# Designing a minibinder against a bacterial sucrose phosphatase-like domain-containing protein

Target, a bacterial sucrose phosphatase-like domain-containing protein: MTTLALPSEAARKIRYLLTDVDDTITTGGKLLPETFQALHRLHGAGIQIVPVTGGCAGWCDQIARTWPVAAVIGENGAFHITKDAGNRLIYHRWQEEETQSANQGKILETAFEILAQCPSLQLAKDQSFRLADVAIDYNQDVSRAPQEEVDFALGAFRRAGINAKASSIHINAWIGDFNKAKAARKLLGDKFGLQEQAMHEMVLYAGDAPNDEPMFAFFPNSVGMANIRPHWNSLSHHPAFVTEAESGLGFVEMADALLTAQTEQEGGESIKNSIGKPAKRAGNSVS

Starting binder: MKLDKRSERLLEVLEQIARYFGYKDSDELLRSVIEDLSNSSDPEENYKLIREKIREFIRDYHSR

Folding the sequences together gives this model.
């Protein structure tokens, strides 16, 4: 079974790019020069870029200041950052600041109990830069923890009524009814005035991991970086196509295809360009 | 003084939490815990003491 490429007509309507950061823009924790240039090329073409990340507020602050982006959604939707006319950062929290602080304290109490019982786990070193969530490091600044400790931590959070998901390096835990998709929809409505149909037509989502699944479910125009393929069979909702290159180079491939589709003009609708290679039915995710 | 493995782990977790809360607060908390441990040799009481002090610190810091 083959997957369909994003048609040129759909590509020409895209004015907004929402994108995961880790292993979608970054490559092994690094921002490649080619990928940063692709961000600037998209921006120069008038695409409004909004990174959507589980990363801490400190990381989101630097992205908002130094990347050519319109806004940043951080800590899985706990807040987003915009800039005012004077380039000053404005934080927009999903919950009132006092509520988020109190919730973070509750999560930290549970995280303390988990850490006490799980010697391979560690509080993430970036915790002091987080506004709302708590991150437990199992594979960034520690050797990969045994899966049984990761599973114990996830279960302990859930028993305490705390949302928790594992990325490739952290267990992120939060309290509240927000997620990436809800925060993205709210931002698109509030900042850009988009209603749902415009979101479906004008927004492209880029991601690489199972935690992007709610975004794939909501945004029909979507691209997965090639490193999503090992996760394919665990997803209930898939991106519309998948790049050949992984991570940040996949991001470059996507940007090239999108910009080419938007600049080509030929008699009639003869543009055959697609964003990335037509995604094969990526059920080739054995493992 | 000698601590059982559970208490040693809690002190390691205290150091992690201390980095989150800033240096000055963590030094005073750690010193207070060590002083209390100097007055006890019961491993179970030491474990409970360390645990309670850490929990109280988290709550007090986030209560406002």
């Amino acid at each position: 079974m083959t997957t369909l490429a994003l048609p040129s007509e759909a590509a020409r309507k895209i004015r907004y790019l929402l994108t995961d950061v880790d292993d979608t823009i970054t490559t092994g924790g690094k921002l490649l020069p080619e990928t940063f240039q692709a961000l600037h090329r998209l921006h120069g073409a008038g695409i409004q870029i909004v990174p959507v990340t589980g990363g801490c507020a400190g990381w989101c602050d630097q992205i908002a200041r130094t990347w050519p982006v319109a806004a940043v959604i951080g800590e899985n939707g706990a807040f987003h950052i915009t800039k005012d006319a004077g380039n000053r950062l404005i934080y927009h929290r999903w919950q009132e600041e006092e509520t988020q602080s109190a919730n973070q304290g509750k999560i930290l109490e549970t995280a303390f109990e988990i850490l006490a019982q799980c010697p391979s786990l560690q509080l993430a070193k970036d915790q002091s830069f987080r506004l709302a969530d708590v991150a437990i490091d199992y594979n960034q600044d520690v050797s990969r923890a045994p899966q049984e400790e990761v599973d114990f931590a996830l279960g302990a959070f859930r028993r305490a009524g705390i949302n928790a998901k594992a990325s490739s390096i952290h267990i992120n835990a939060w309290i509240g009814d927000f997620n990436k998709a809800k925060a993205a929809r709210k931002l698109l409505g509030d900042k850009f005035g988009l209603q749902e149909q415009a979101m479906h037509e004008m927004v492209l989502y880029a991601g690489d991991a199972p935690n992007d699944e709610p975004m794939f479910a909501f945004f029909p125009n979507s691209v997965g970086m090639a490193n999503i393929r090992p996760h394919w069979n665990s997803l209930s909702h898939h991106p519309a196509f998948v790049t050949e290159a992984e991570s940040g180079l996949g991001f470059v491939e996507m940007a090239d295809a999108l910009l080419t589709a938007q600049t080509e003009q030929e008699g009639g609708e003869s543009i055959k360009n697609s964003i990335g290679k037509p995604a094969k039915r990526a059920g080739n995710s054995v493992s | 003084m000698k601590l059982d493995k559970r208490s040693e782990r809690l002190l390691e977790v205290l150091e992690q939490i201390a980095r989150y809360f800033g240096y000055k607060d963590s030094d005073e908390l750690l010193r207070s815990v060590i002083e209390d441990l100097s007055n006890s040799s019961d491993p179970e009481e030491n474990y409970k003491l360390i645990r309670e002090k850490i929990r109280e610190f988290i709550r007090d810091y986030h209560s406002r």

Nothing here was measured: all structures and outcomes came from computational prediction.

1. The binder's Arg9, in helix 1, hydrogen-bonded to the backbone of target Leu115, Cys118 and Leu121 and rested against Ala116 and Pro119. As a variant of the starting design, Arg9Lys was predicted to bind more weakly and was discarded. It could not be placed reliably on the target, so its contacts were unknown. Lysine kept the positive charge, which suggested that shape and hydrogen-bonding geometry mattered here.

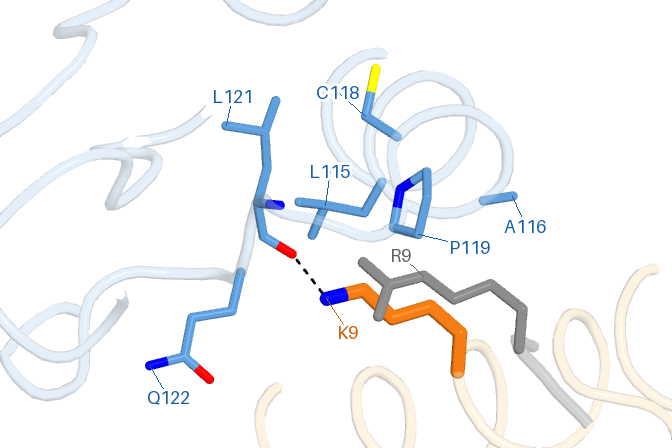
Arg9Lys beside target Leu115, Cys118 and Leu121, with the old side chain gray, the new one orange and the target's residues blue. The close-ups each come from a single predicted structure, whose polar contacts are dashed; a bond that most other predictions lack is treated as absent in the text.

2. His62Tyr changed a helix 3 residue that lay against target Gln104 and Gly105. With this mutation, predicted engagement was greatly enhanced, and the variant became the running best. Tyrosine kept those contacts, reached target Ser101 and hydrogen-bonded to Gln104, while binder Tyr20 lost its own bond to Gln104 and shifted its packing. The larger ring probably covered more of the helix surface exposed by the target's glycine.

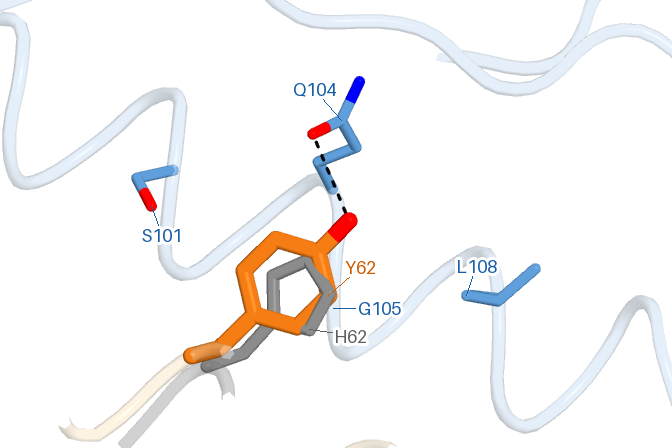
His62Tyr with target Ser101, Gln104 and Gly105.

3. Ser41Asp altered a binder loop residue that had no lasting contact with the target. The model expected essentially unaltered binding, and serine stayed. Aspartate made no lasting contact either, so the added charge presumably faced solvent.

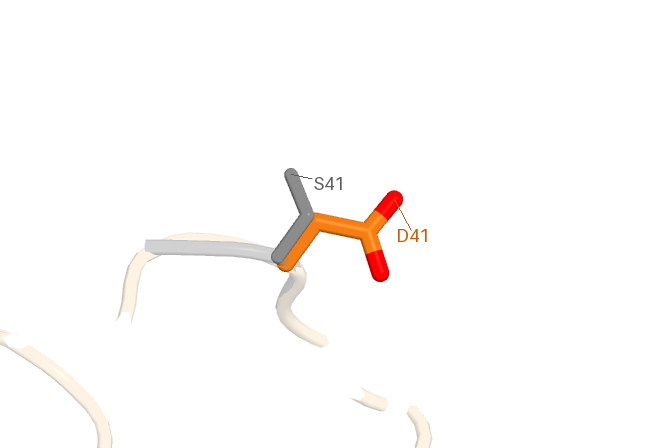
Ser41Asp, with no target residue near enough to draw.

4. Gln16Met replaced a helix 1 side chain that hydrogen-bonded to the backbone of target Leu123. It seemed to leave predicted affinity about where it was, and was not adopted. Methionine lost the bond but packed against target Gln122 and Leu123. Nonpolar contact from a similarly slender, flexible chain may have made up the difference.

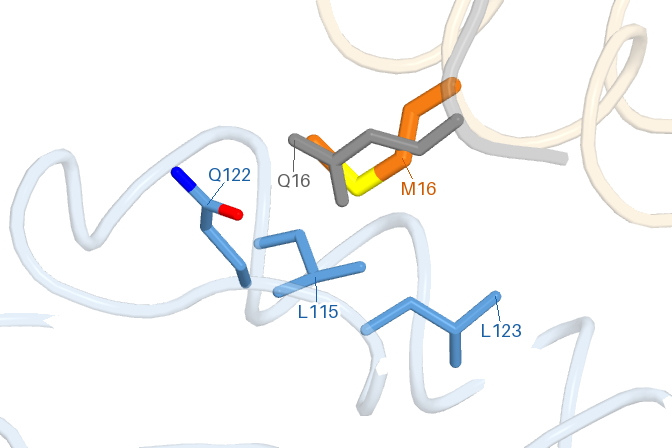
Gln16Met with target Gln122 and Leu123.

5. Tyr20Ser removed a helix 1 ring that by then lay against target Leu123, Ala124 and Lys125. The predicted outcome was an improvement, and this variant became the running best. Serine touched target Gln127 instead. Perhaps the ring had fitted awkwardly, and a small polar residue let the helix settle.

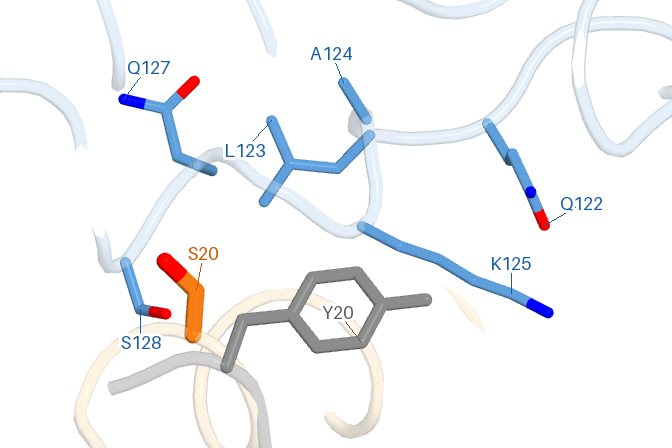
Tyr20Ser with target Leu123, Ala124, Lys125 and Gln127.

6. Ile17Leu changed a helix 1 residue that only grazed target Leu108, Phe112 and Leu123. The mutation weakened modelled binding and was dropped. Leucine grazed the same residues, but binder Ser20 lost contact with target Gln127, and binder Arg59 with target Glu109. Moving the side chain's branch point may have disturbed how the binder's helices sat together.

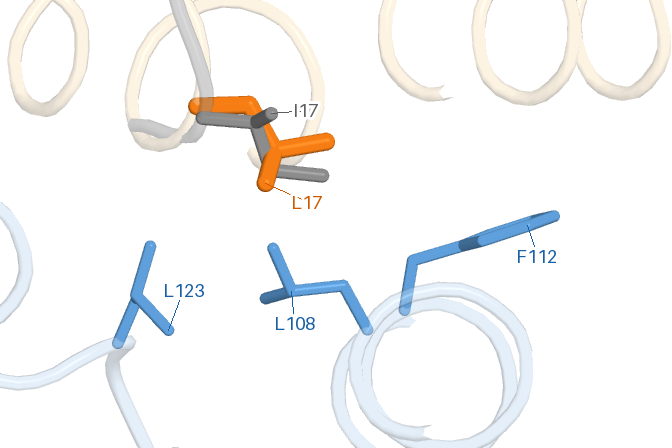
Ile17Leu with target Leu108, Phe112 and Leu123.

7. Gln16Tyr returned to the binder glutamine that touched target Gln122 and bonded to the Leu123 backbone. This variant was predicted to be a much weaker binder than the running best and was rejected. Tyrosine touched Gln122 without making the bond, and binder Ser20 lost target Gln127. Methionine had given up the same bond harmlessly, so the likelier problem was the bulky, rigid ring.

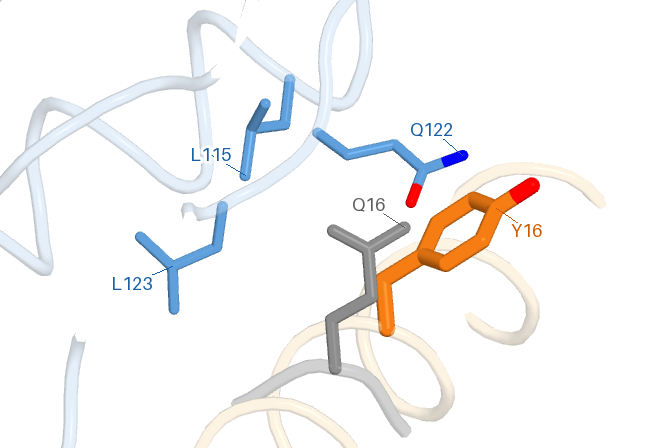
Gln16Tyr with target Gln122 and Leu123.

8. Phe21Thr replaced a helix 1 ring that rested on target Leu108. Predicted engagement was roughly preserved, and phenylalanine was retained. Threonine made no steady contact, binder Leu10 lost target Phe112, and binder Tyr62 lost target Ser101 and its bond to Gln104. The contacts did not explain why these losses cost so little.

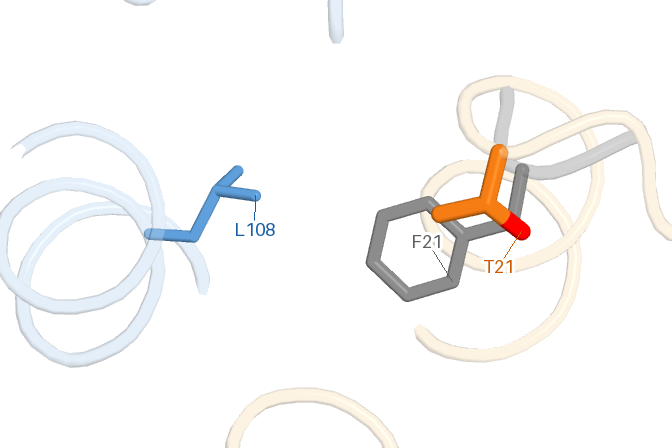
Phe21Thr with target Leu108.

9. Ile58Met altered a helix 3 residue nestled among target Gly105, Leu108, Glu109 and Phe112. The model expected sharply diminished binding, so isoleucine stayed. Methionine kept only Leu108 and Phe112, and small packing gains by binder Ile17 and Arg51 did not compensate. Compact, branched isoleucine probably fitted this stretch of target helix better than a long, flexible chain.

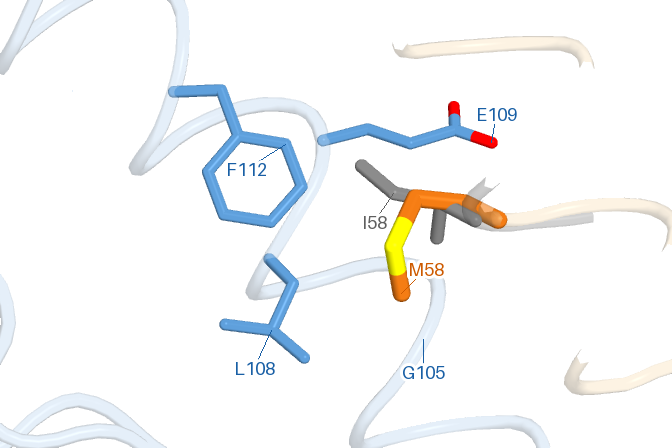
Ile58Met with target Gly105, Leu108, Glu109 and Phe112.

10. Arg51Leu replaced a helix 3 arginine that lay against target Phe112 and formed a salt bridge with Glu113. It left predicted affinity far lower and was discarded. Leucine still touched Phe112 but could not pair with the acid. Arginine apparently suited this spot because it offered both a surface for the ring and a charge for its neighbour.

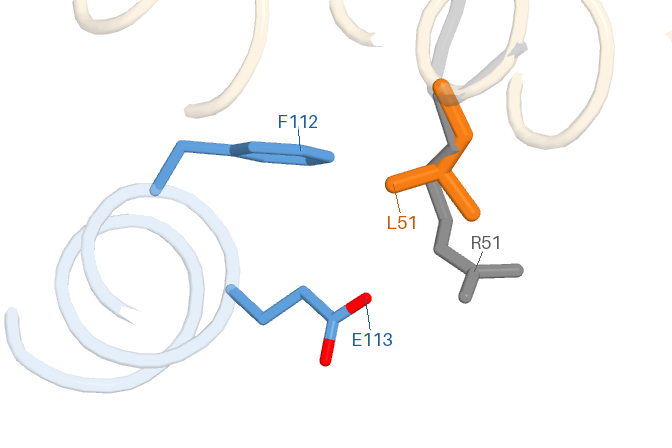
Arg51Leu with target Phe112 and Glu113.

11. Arg9His again changed the binder arginine that bonded to the backbone of target Leu115, Cys118 and Leu121. The predicted outcome was little change, and arginine remained. Histidine kept the Leu115 bond and the packing on Ala116 and Pro119; elsewhere, binder Ile17 gained target Phe112 and binder Tyr62 lost target Ser101. The full set of bonds thus seemed dispensable. A flat hydrogen-bond donor, which arginine and histidine both offer and lysine lacks, may have been enough.

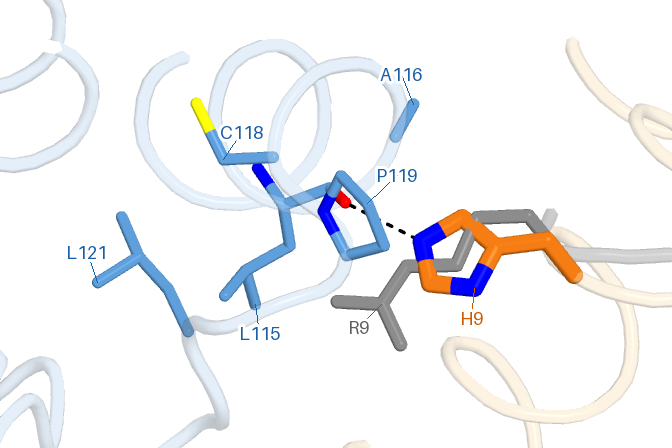
Arg9His with target Leu115, Ala116 and Pro119.

12. Leu37Ala shortened a residue in binder helix 2 that had no steady contact with the target. The mutation strengthened modelled binding, and the variant became the running best. Alanine made no steady contact either, so the interface offered no explanation. An indirect effect on the packing of the binder's helices was possible.

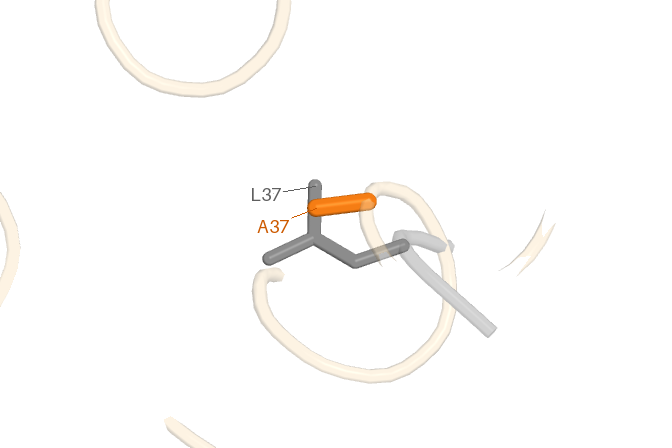
Leu37Ala, with no target residue near enough to draw.

13. Arg59Pro replaced a helix 3 arginine that packed against target Glu109 and formed a salt bridge with it. This variant was predicted to bind far more weakly than the running best and was rejected. Proline scarcely reached Glu109, and binder Ile58 lost target Phe112. Proline lacks both the charge and the backbone NH that a helix needs, so the lost bridge and a distorted helix could each have contributed.

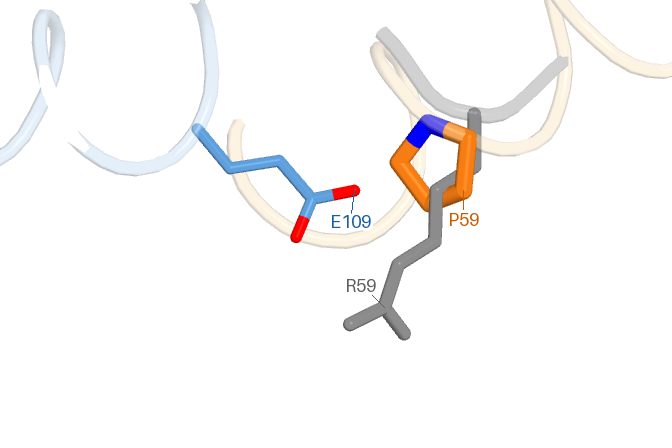
Arg59Pro with target Glu109.

14. Leu10Ala trimmed a helix 1 residue that touched target Phe112 and Ala116. Predicted engagement was about the same, and leucine was kept. Alanine still touched Phe112 but not Ala116, while binder Ile17 gained contact with Phe112 and binder Ile58 lost it. The packing around this ring seemed able to rearrange at little cost.

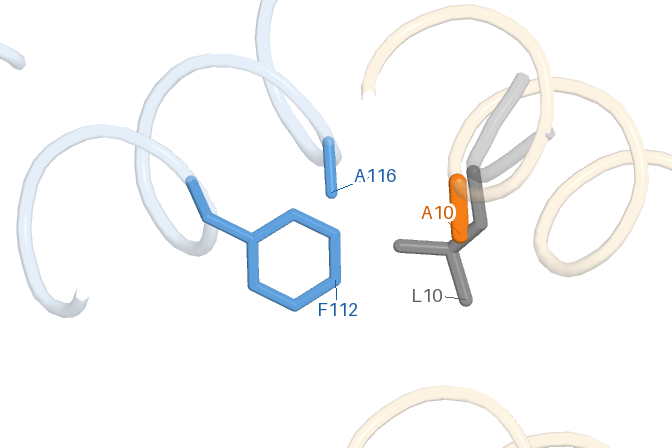
Leu10Ala with target Phe112 and Ala116.

15. Arg9Lys was tried again, now in the running best, where arginine still bonded to the backbone of target Leu115, Cys118 and Leu121. The model expected diminished binding, and arginine stayed. Lysine touched only target Ala116, and a new salt bridge between binder Arg55 and target Glu109 did not compensate. Unlike histidine, lysine held neither the Leu115 bond nor the Pro119 contact, supporting the idea that geometry mattered more than charge.

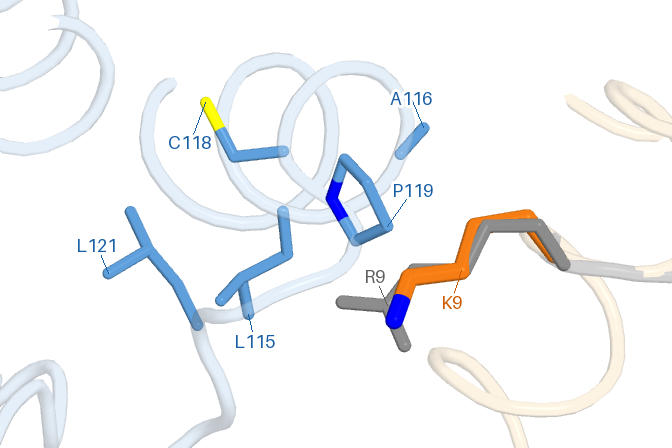
Arg9Lys with target Leu115, Ala116, Cys118, Pro119 and Leu121.

The best design overall carried His62Tyr, Tyr20Ser and Leu37Ala. It was predicted to bind far better than the starting design, with a confidently modelled interface.

Final binder: MKLDKRSERLLEVLEQIARSFGYKDSDELLRSVIEDASNSSDPEENYKLIREKIREFIRDYYSR

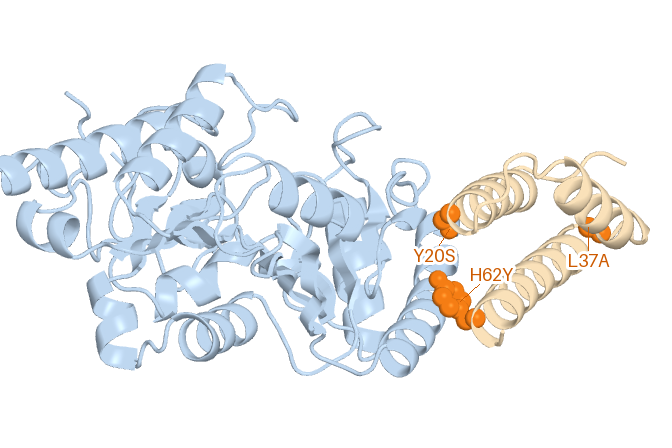
The final complex, with the target pale blue, the binder pale orange and the side chains that differ from the start as orange spheres.

The predictions favored a binder that laid helices 1 and 3 along the target helix running from Ser101 to Ala116 and the loop after it. Target Phe112 was central, contacted by binder Leu10, Val13, Arg51, Ile54, Arg55 and Ile58. In helix 3, the model preferred branched isoleucine at 58 and tyrosine at 62, which covered target Gly105 and bonded to Gln104. It also preferred arginines at 51 and 59, paired with target Glu113 and Glu109.

In helix 1, the predictions favored a flat hydrogen-bond donor at 9, facing the target backbone near Leu115, along with a slender side chain at 16, isoleucine at 17 and a small serine at 20. Binder positions 10, 21 and 41 tolerated the mutations tried, and alanine was preferred at 37 for unclear reasons. The choices to avoid, by these predictions, were lysine at 9, tyrosine at 16 and leucine at 17, together with leucine at 51, methionine at 58 and proline at 59.